Side-chain substitutions in a nanobody against a BrnT family toxin

The chemical problem at this site, on a BrnT family toxin from Nostocales, is that oily and charged side chains lie close together. A binder has to cover hydrophobic strands while accommodating the acids and bases around them, which are costly to bury without a partner. All structures and changes in binding described here were predicted by computation, and none was measured.

Target sequence: MLESVNGFDWDKGNSAKCWNRVSKEEIEYLFQQSGVLIAPDIKHSQDEDRYLAIGISSQQKYIFVAFTLRNKQDEILIRPISARYMRDTEVQKYGQNFPKT

Starting nanobody: QVQLVESGGGLVQAGGSLRLSCAASGSISNAFFMGWYRQAPGKERELVAAIVLDDYINYADSVKGRFTISRDNAKNTVYLQMNSLKPEDTAVYYCNFARPGRGRGGVTSEDYWGKGTPVTVSS

Folding the sequences together gives this model.
């Protein structure tokens, strides 16, 4: 799925929601890591599947990012919707599954 | 290799309750995703309840407040408690979980599915 992605879909709407919590650099770095885990999420729109990405940011912190995929001009782009750092309890239980590299 | 076996489905009157179980043949403690899907005849399969990590739990609007997903790692089992059942809940219910696998360009999970357990809610 992510191997065919051509970049990120940022606009004023989603950047304000995301970058106040987790920087653009950290979010984009996550999707470049071979260890990123992808899970489905409950749809909030009938036209748009949602996913959750879990892994390590460029600051070596564990983050949780909700996103969709957008098709623009025959390119598939990641559109982040929200982002946060993982809670300490999540890190303790699942941190071993995300090697820091 | 993990096998998932669902149980607890069947025929129930509207307003009733069922508890579905999904027993895994191996440990589920490292699963980062566990979900229940359902598929009614002629419809697409839909995700109705999910646990991501231990504390991200979400439900489809159609079941919120009536369905509860939970996991018991000691028993390698995921549950779906279904209360206040409606005829619209009639479907085959599938459990699914994912755990970390080898990474390649950002795809790093191994998915496992149950065979499904039918649920019929009569009016």
């Amino acid at each position: 799925m992510l191997e065919s992605v051509n970049g990120f879909d940022w606009d004023k709407g989603n950047s304000a929601k995301c970058w106040n919590r987790v920087s653009k650099e950290e979010i984009e770095y996550l999707f470049q890591q071979s260890g990123v885990l992808i899970a489905p999420d409950i749809k909030h729109s009938q036209d748009e599947d949602r996913y959750l990405a879990i892994g390590i940011s460029s600051q070596q912190k564990y983050i949780f990012v909700a996103f969709t995929l957008r098709n623009k001009q025959d390119e598939i782009l990641i559109r982040p919707i929200s982002a946060r750092y993982m809670r300490d309890t999540e890190v303790q239980k699942y941190g071993q599954n995300f090697p820091k590299t | 290799q993990v096998q998932l076996v669902e149980s607890g489905g069947g025929l129930v009157q509207a307003g009733g309750s069922l508890r579905l179980s999904c027993a895994a043949s191996g440990s589920i403690s490292n699963a980062f995703f566990m979900g229940w899907y359902r598929q009614a005849p002629g419809k697409e399969r839909e995700l109705v309840a999910a646990i991501v990590l231990d504390d991200y739990i979400n439900y489809a609007d159609s079941v919120k407040g009536r369905f509860t997903i939970s996991r018991d790692n000691a028993k390698n089992t995921v549950y779906l408690q279904m209360n206040s059942l409606k005829p619209e809940d009639t479907a085959v219910y599938y459990c699914n979980f994912a755990r970390p696998g080898r990474g390649r360009g950002g795809v790093t999970s191994e998915d496992y599915w149950g065979k499904g357990t039918p649920v019929t809610v009569s009016s």

Numbering runs sequentially along each chain and follows no antibody scheme. At the start, the nanobody's CDR1 lay over target L37, A39 and P40, while CDR2 reached from the strand residues L52, I54 and F64 to the helix bearing E90, K93 and Y94. Framework L47 rested on the target's P40, D41 and I42. Each candidate carried one or more nanobody substitutions and was compared with the baseline, the best design up to that point.

Candidate 1. Predicted binding after L53I, in CDR2, was essentially unchanged. Leucine had packed against target I54, F64 and Y94, and isoleucine kept those partners while adding E90. A hydrogen bond to target Y94 passed from nanobody D54 to the backbone of A31. The patch apparently accepted either branched hydrocarbon, and the baseline stayed as it was.

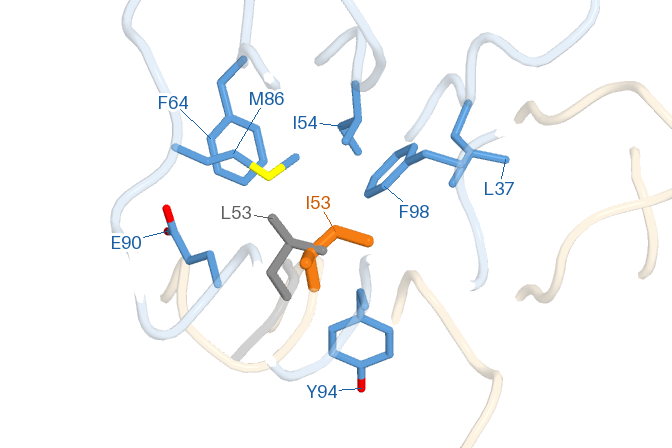
L53I beside target I54, F64, E90 and Y94, with the old side chain gray, the new one orange and target residues blue. Here and below, any dashes link polar atoms that lie close in one sampled model; a bond that most other predictions lack is treated as absent in the text.

Candidate 2. For A31V in CDR1 together with D54N in CDR2, the computed consequence was much worse binding. A31 had only grazed target Y94, whereas D54 had hydrogen-bonded to it and formed a salt bridge with target K93. The variant could not be placed reliably on the target. Added bulk or lost charge might have been responsible, but the two could not be separated.

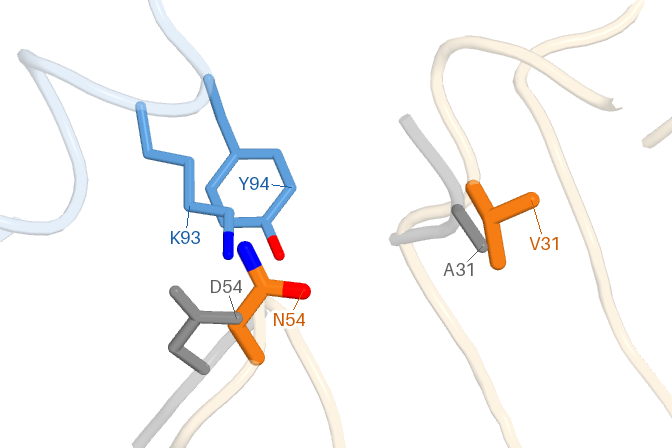
A31V and D54N near target K93 and Y94, with the variant laid onto the baseline's pose.

Candidate 3. Modelling placed S29K, in CDR1, level with the baseline. Serine had brushed target K93 and Y94, while lysine made no lasting contact. The longer, charged side chain probably stayed in solvent, and it was not retained.

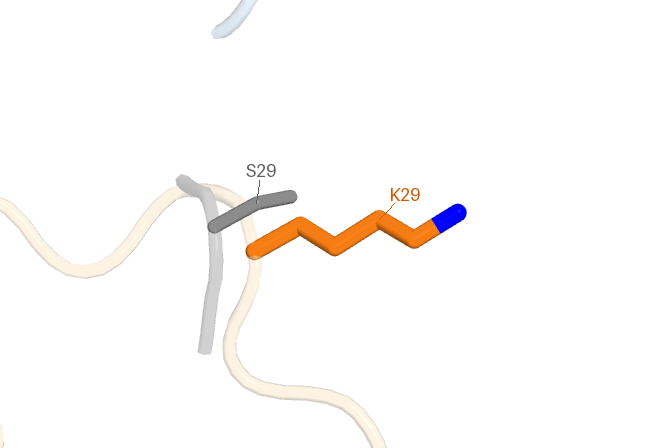
S29K, with no target residue close enough to be drawn.

Candidate 4. The substitution was V52I, in CDR2, and the predicted hold on the target became looser. Valine had touched both L52 and F64 of the target, but isoleucine kept only L52. New contacts elsewhere, with target N97 and I38, did not compensate. This suggested a snug space in which one extra carbon disturbed the fit.

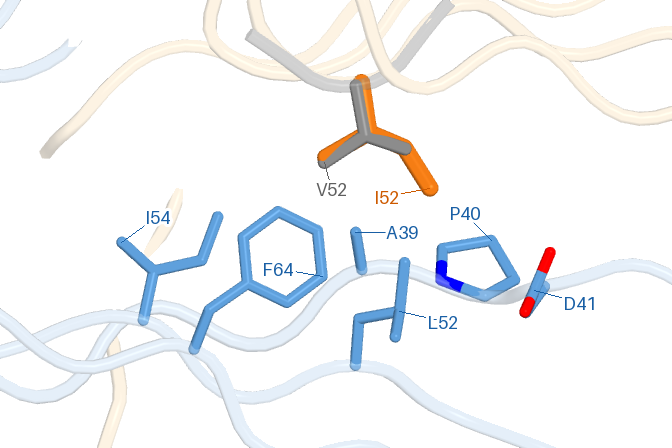
V52I among target A39, D41, L52, I54 and F64.

Candidate 5. The Y56S variant, altered in CDR2, was expected to bind far less tightly than the baseline. Tyrosine had packed against target D41, L52 and F64 and hydrogen-bonded to D41. With serine, no dependable pose emerged. Serine has a hydroxyl too, but presumably lacked both the reach and the broad ring surface.

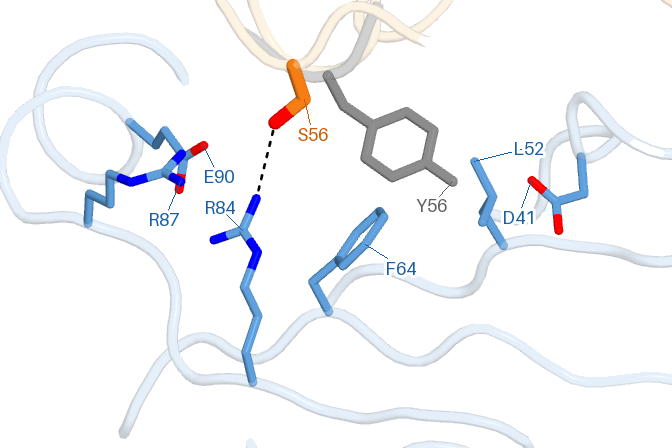
Y56S near target D41, L52, F64 and R84.

Candidate 6. Predicted binding after G103L, in CDR3, was reduced. Glycine had made no steady contact, and leucine merely grazed target I38. The pose shifted, and framework L47 lost its packing on target D41. The loop may have needed glycine's flexibility more than another hydrophobic group.

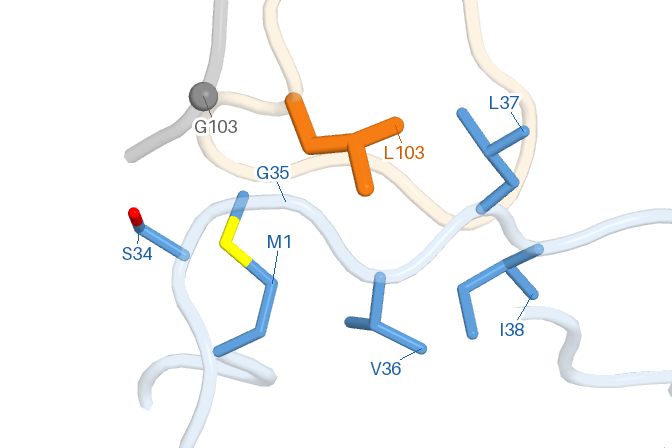
G103L near target S34, G35, V36, L37 and I38.

Candidate 7. With F32W in CDR1 and Y56F in CDR2, computed binding worsened sharply. F32 had covered target L37 and A39, and tryptophan put a larger ring at that position. Phenylalanine at 56 removed the hydroxyl available to target D41. The complex could not be modelled with confidence, and either substitution, or both, could have been the cause.

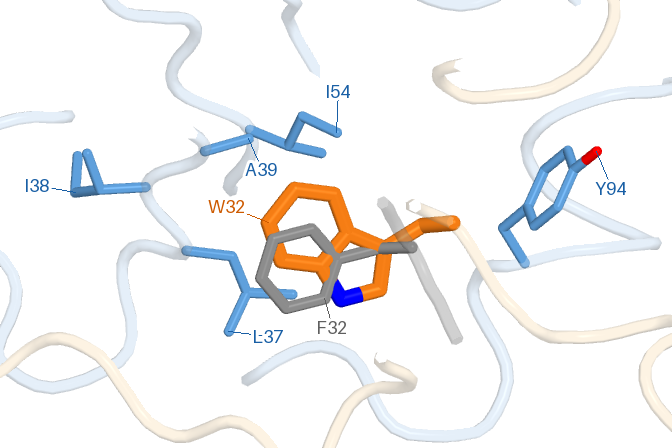
F32W near target L37, I38, A39, I54 and Y94.

Candidate 8. Modelling put Y56T far below the baseline. As with serine, no convincing pose replaced the one in which tyrosine spanned target D41, L52 and F64. Threonine's additional methyl group seemed a poor substitute for an aromatic ring.

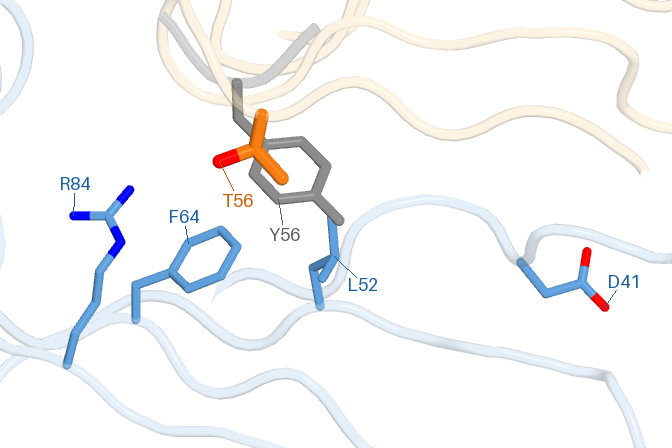
Y56T facing target D41, L52, F64 and R84.

Candidate 9. The substitution was D54Q, and the predicted hold was neither tighter nor looser. Glutamine gave up the salt bridge to target K93, stayed against Y94 and hydrogen-bonded to N97. In a shifted pose, nanobody D55 switched its salt bridge from target R87 to K93, while V52 lost target F64. The negative charge at 54 thus appeared replaceable, perhaps because a neighbour could take over. The baseline was kept.

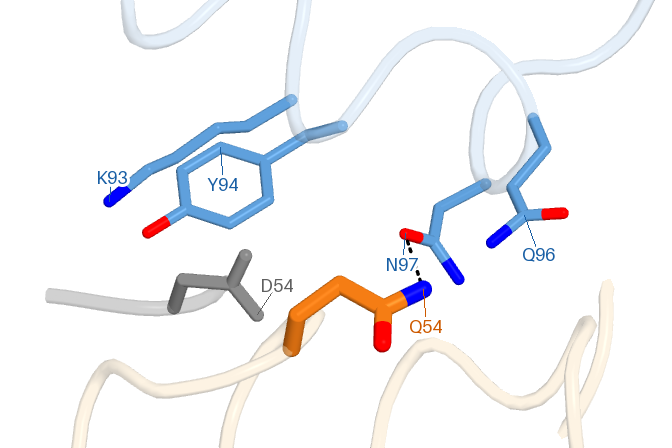
D54Q beside target K93, Y94, Q96 and N97.

Candidate 10. The variant combining Y56K with R104Y, in CDR3, was expected to bind much more weakly. R104 had held no stable contact, and the variant yielded no trustworthy pose. Lysine could in principle pair with target D41, but it lacks the ring that had covered L52 and F64. That loss was a plausible cause, although R104Y could not be ruled out.

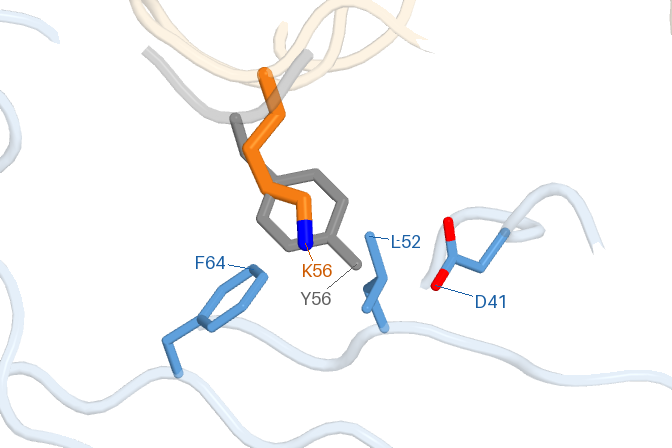
Y56K near target D41, L52 and F64.

Candidate 11. Predicted binding after F33M, in CDR1, fell steeply. Phenylalanine had lain against target A39 and P40, and methionine left the binding pose unresolved. Aromatic faces stack well on proline, so a flexible chain, though also hydrophobic, may have been unable to reproduce the fit.

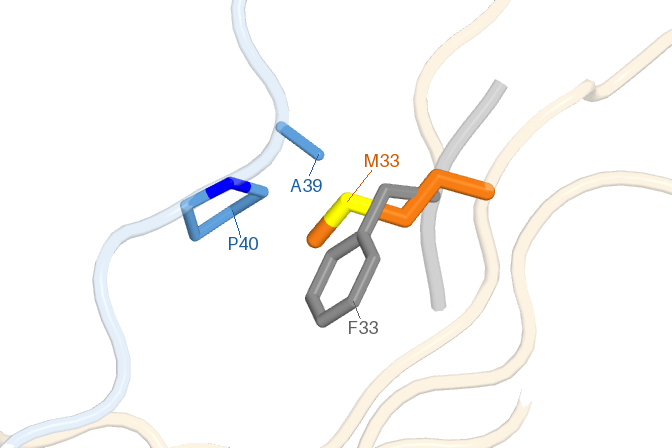
F33M beside target A39 and P40.

Candidate 12. For A98L, at the base of CDR3, computed binding improved. Alanine had made no consistent contact, whereas leucine reached target A39, already a partner of nanobody F32 and F33. The larger side chain probably filled spare room beside this hydrophobic cluster. This candidate became the baseline.

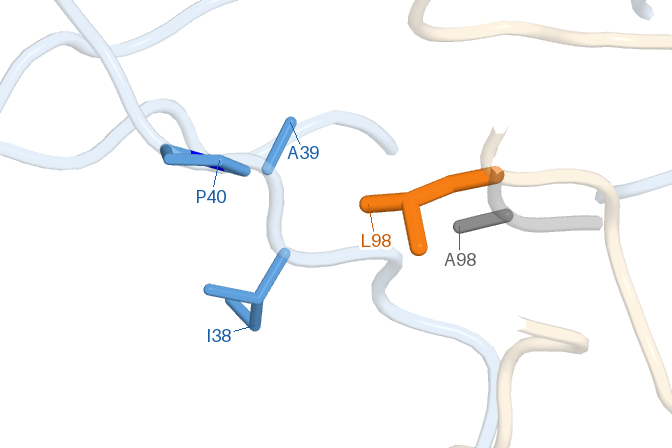
A98L near target I38, A39 and P40.

Candidate 13. Modelling placed G101V, in CDR3, above the new baseline. Neither glycine nor valine touched the target steadily. Elsewhere, the backbone of nanobody S29 gained a hydrogen bond to target K93, and D54 stopped packing on target Y94. These contacts did not clearly explain the gain, though valine may have restrained the loop in a useful shape. G101V was carried forward alongside A98L.

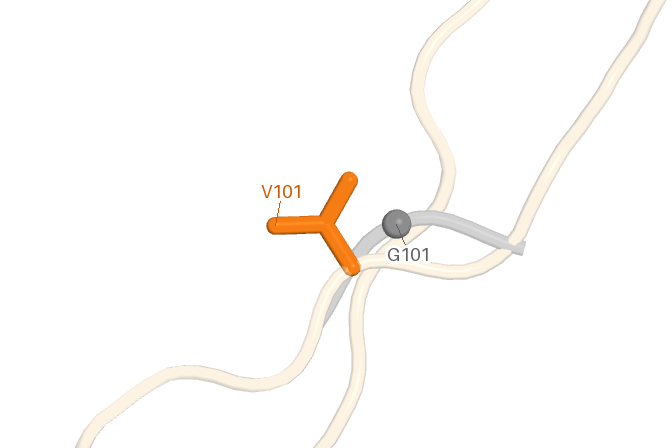
G101V, with no target residue near enough to be shown.

Candidate 14. The substitutions were L53G and R102E, the latter in CDR3, and the predicted hold became far looser. In this baseline, L53 packed against target I54, F64, M86, E90, K93 and Y94. Glycine only skimmed E90 and Y94, and the pose moved. Glutamate at 102 lost arginine's light contact with target N97 and P99. Emptying the hydrophobic patch was the likelier cause, but the charge reversal was not tested alone.

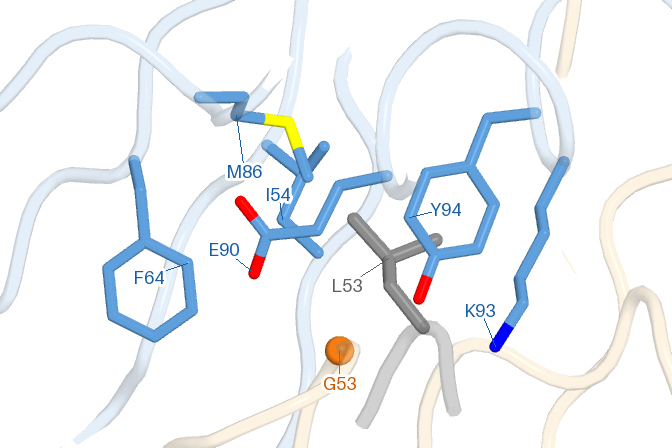
L53G among target I54, F64, M86, E90, K93 and Y94.

Candidate 15. The variant with Y56R and G105R, in CDR3, was expected to bind less tightly. R56 formed a salt bridge with target D41 and still packed on L52 and F64, but brought its positive charge close to target R84. Nanobody N58 lost a hydrogen bond to target D41, while the backbone at 105 gained one to target S34. Repulsion may have offset the new salt bridge, although the paired substitutions left this uncertain.

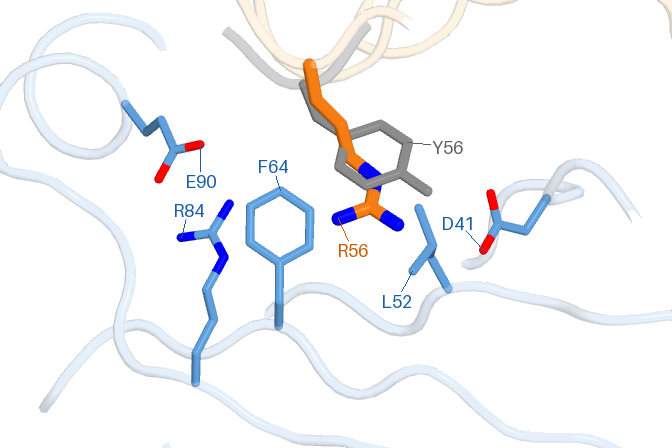
Y56R near target D41, L52, F64 and R84.

Candidate 16. Predicted binding after D55S in CDR2 and D111E in CDR3 was improved. D55 had formed a salt bridge with target R87 but sat close to the like charge of E90. Serine gave up the bridge and hydrogen-bonded to E90 instead, and nanobody F32 gained packing on target I54. Position 111 had no steady contact before or after. Relief of repulsion was a reasonable explanation, though neither substitution was isolated. Both entered the baseline.

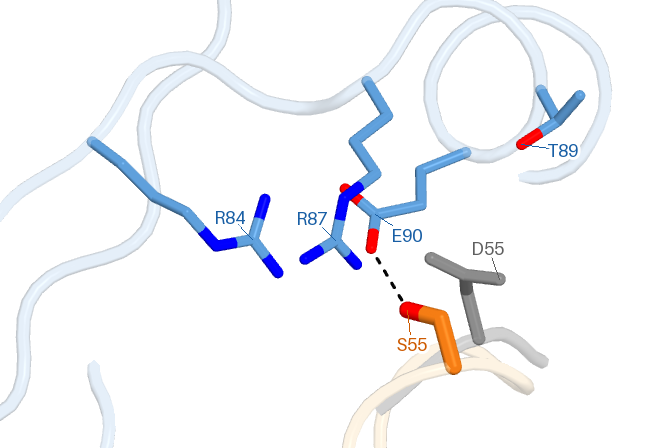
D55S near target R84, R87, T89 and E90.

Candidate 17. With Y59R, at the end of CDR2, computed binding held steady. Tyrosine and arginine each made only glancing contact with target I42, so the position seemed too peripheral for its chemistry to matter much. Nanobody F32 picked up target I38 without evident benefit, and the substitution was left behind.

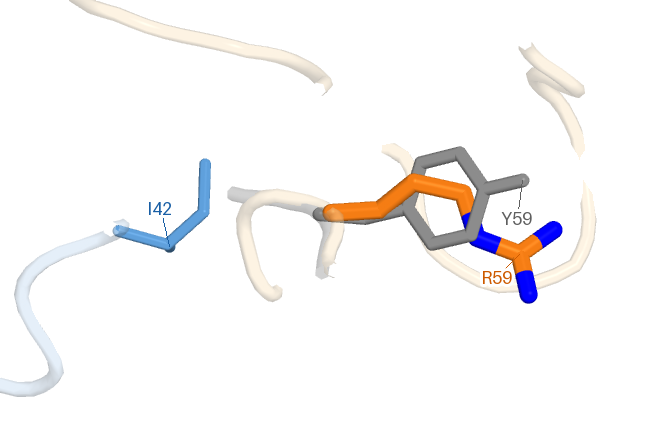
Y59R beside target I42.

Candidate 18. Modelling put Y56D below the baseline. Aspartate formed a salt bridge with target R84 but lost all of tyrosine's contacts with D41, L52 and F64. Nanobody N58 also lost its hydrogen bond to target D41. An ion pair apparently could not replace a ring that served both the polar and the hydrophobic parts of this spot.

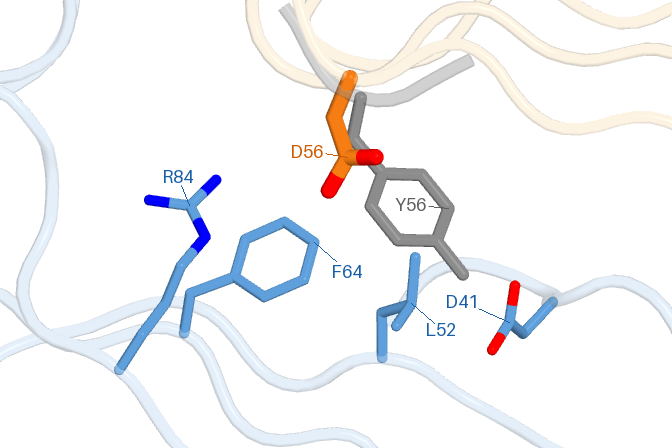
Y56D facing target D41, L52, F64 and R84.

Candidate 19. The substitution was L53P, and the predicted hold was much looser. Leucine's packing on target I54, F64, M86, E90 and Y94 gave way to a backbone hydrogen bond with Y94, and nanobody A31 lost its own bond to that residue. Proline was probably too short to fill the patch and may also have distorted CDR2.

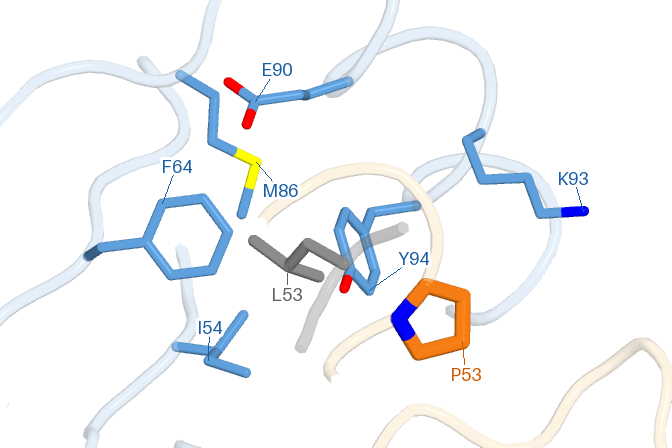
L53P among target I54, F64, M86, E90, K93 and Y94.

The best design overall was candidate 16, carrying A98L, G101V, D55S and D111E. It was predicted to bind far better than the starting nanobody, with a confidently modelled interface.

Final nanobody: QVQLVESGGGLVQAGGSLRLSCAASGSISNAFFMGWYRQAPGKERELVAAIVLDSYINYADSVKGRFTISRDNAKNTVYLQMNSLKPEDTAVYYCNFLRPVRGRGGVTSEEYWGKGTPVTVSS

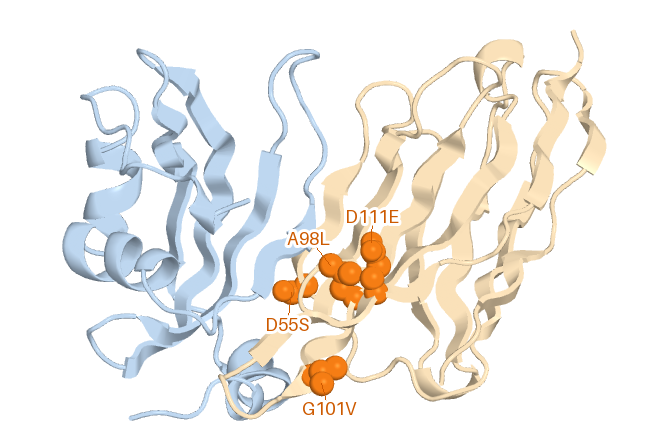
The final complex, with the target pale blue, the nanobody pale orange and side chains that differ from the start as orange spheres.

The predictions favored a binder that covered the target's hydrophobic strands closely. In CDR2, that meant valine at 52 against target L52 and F64, leucine or isoleucine at 53 against I54, F64 and Y94, and tyrosine at 56 linking the hydrophobic surface to D41. Around target L37, A39 and P40, they favored the aromatic F33 and a leucine at 98, alongside F32, which was never varied alone.

At the charged rim, the preferred design had a small, neutral hydrogen-bonding residue at 55 beside target E90, while position 54 accepted aspartate or glutamine. In CDR3, valine was favored at 101 and glycine at 103. The predictions argued against shrinking 53 or 56, enlarging 52, removing the ring at 33, or trading the tyrosine at 56 for a charged side chain, even one that could form a salt bridge.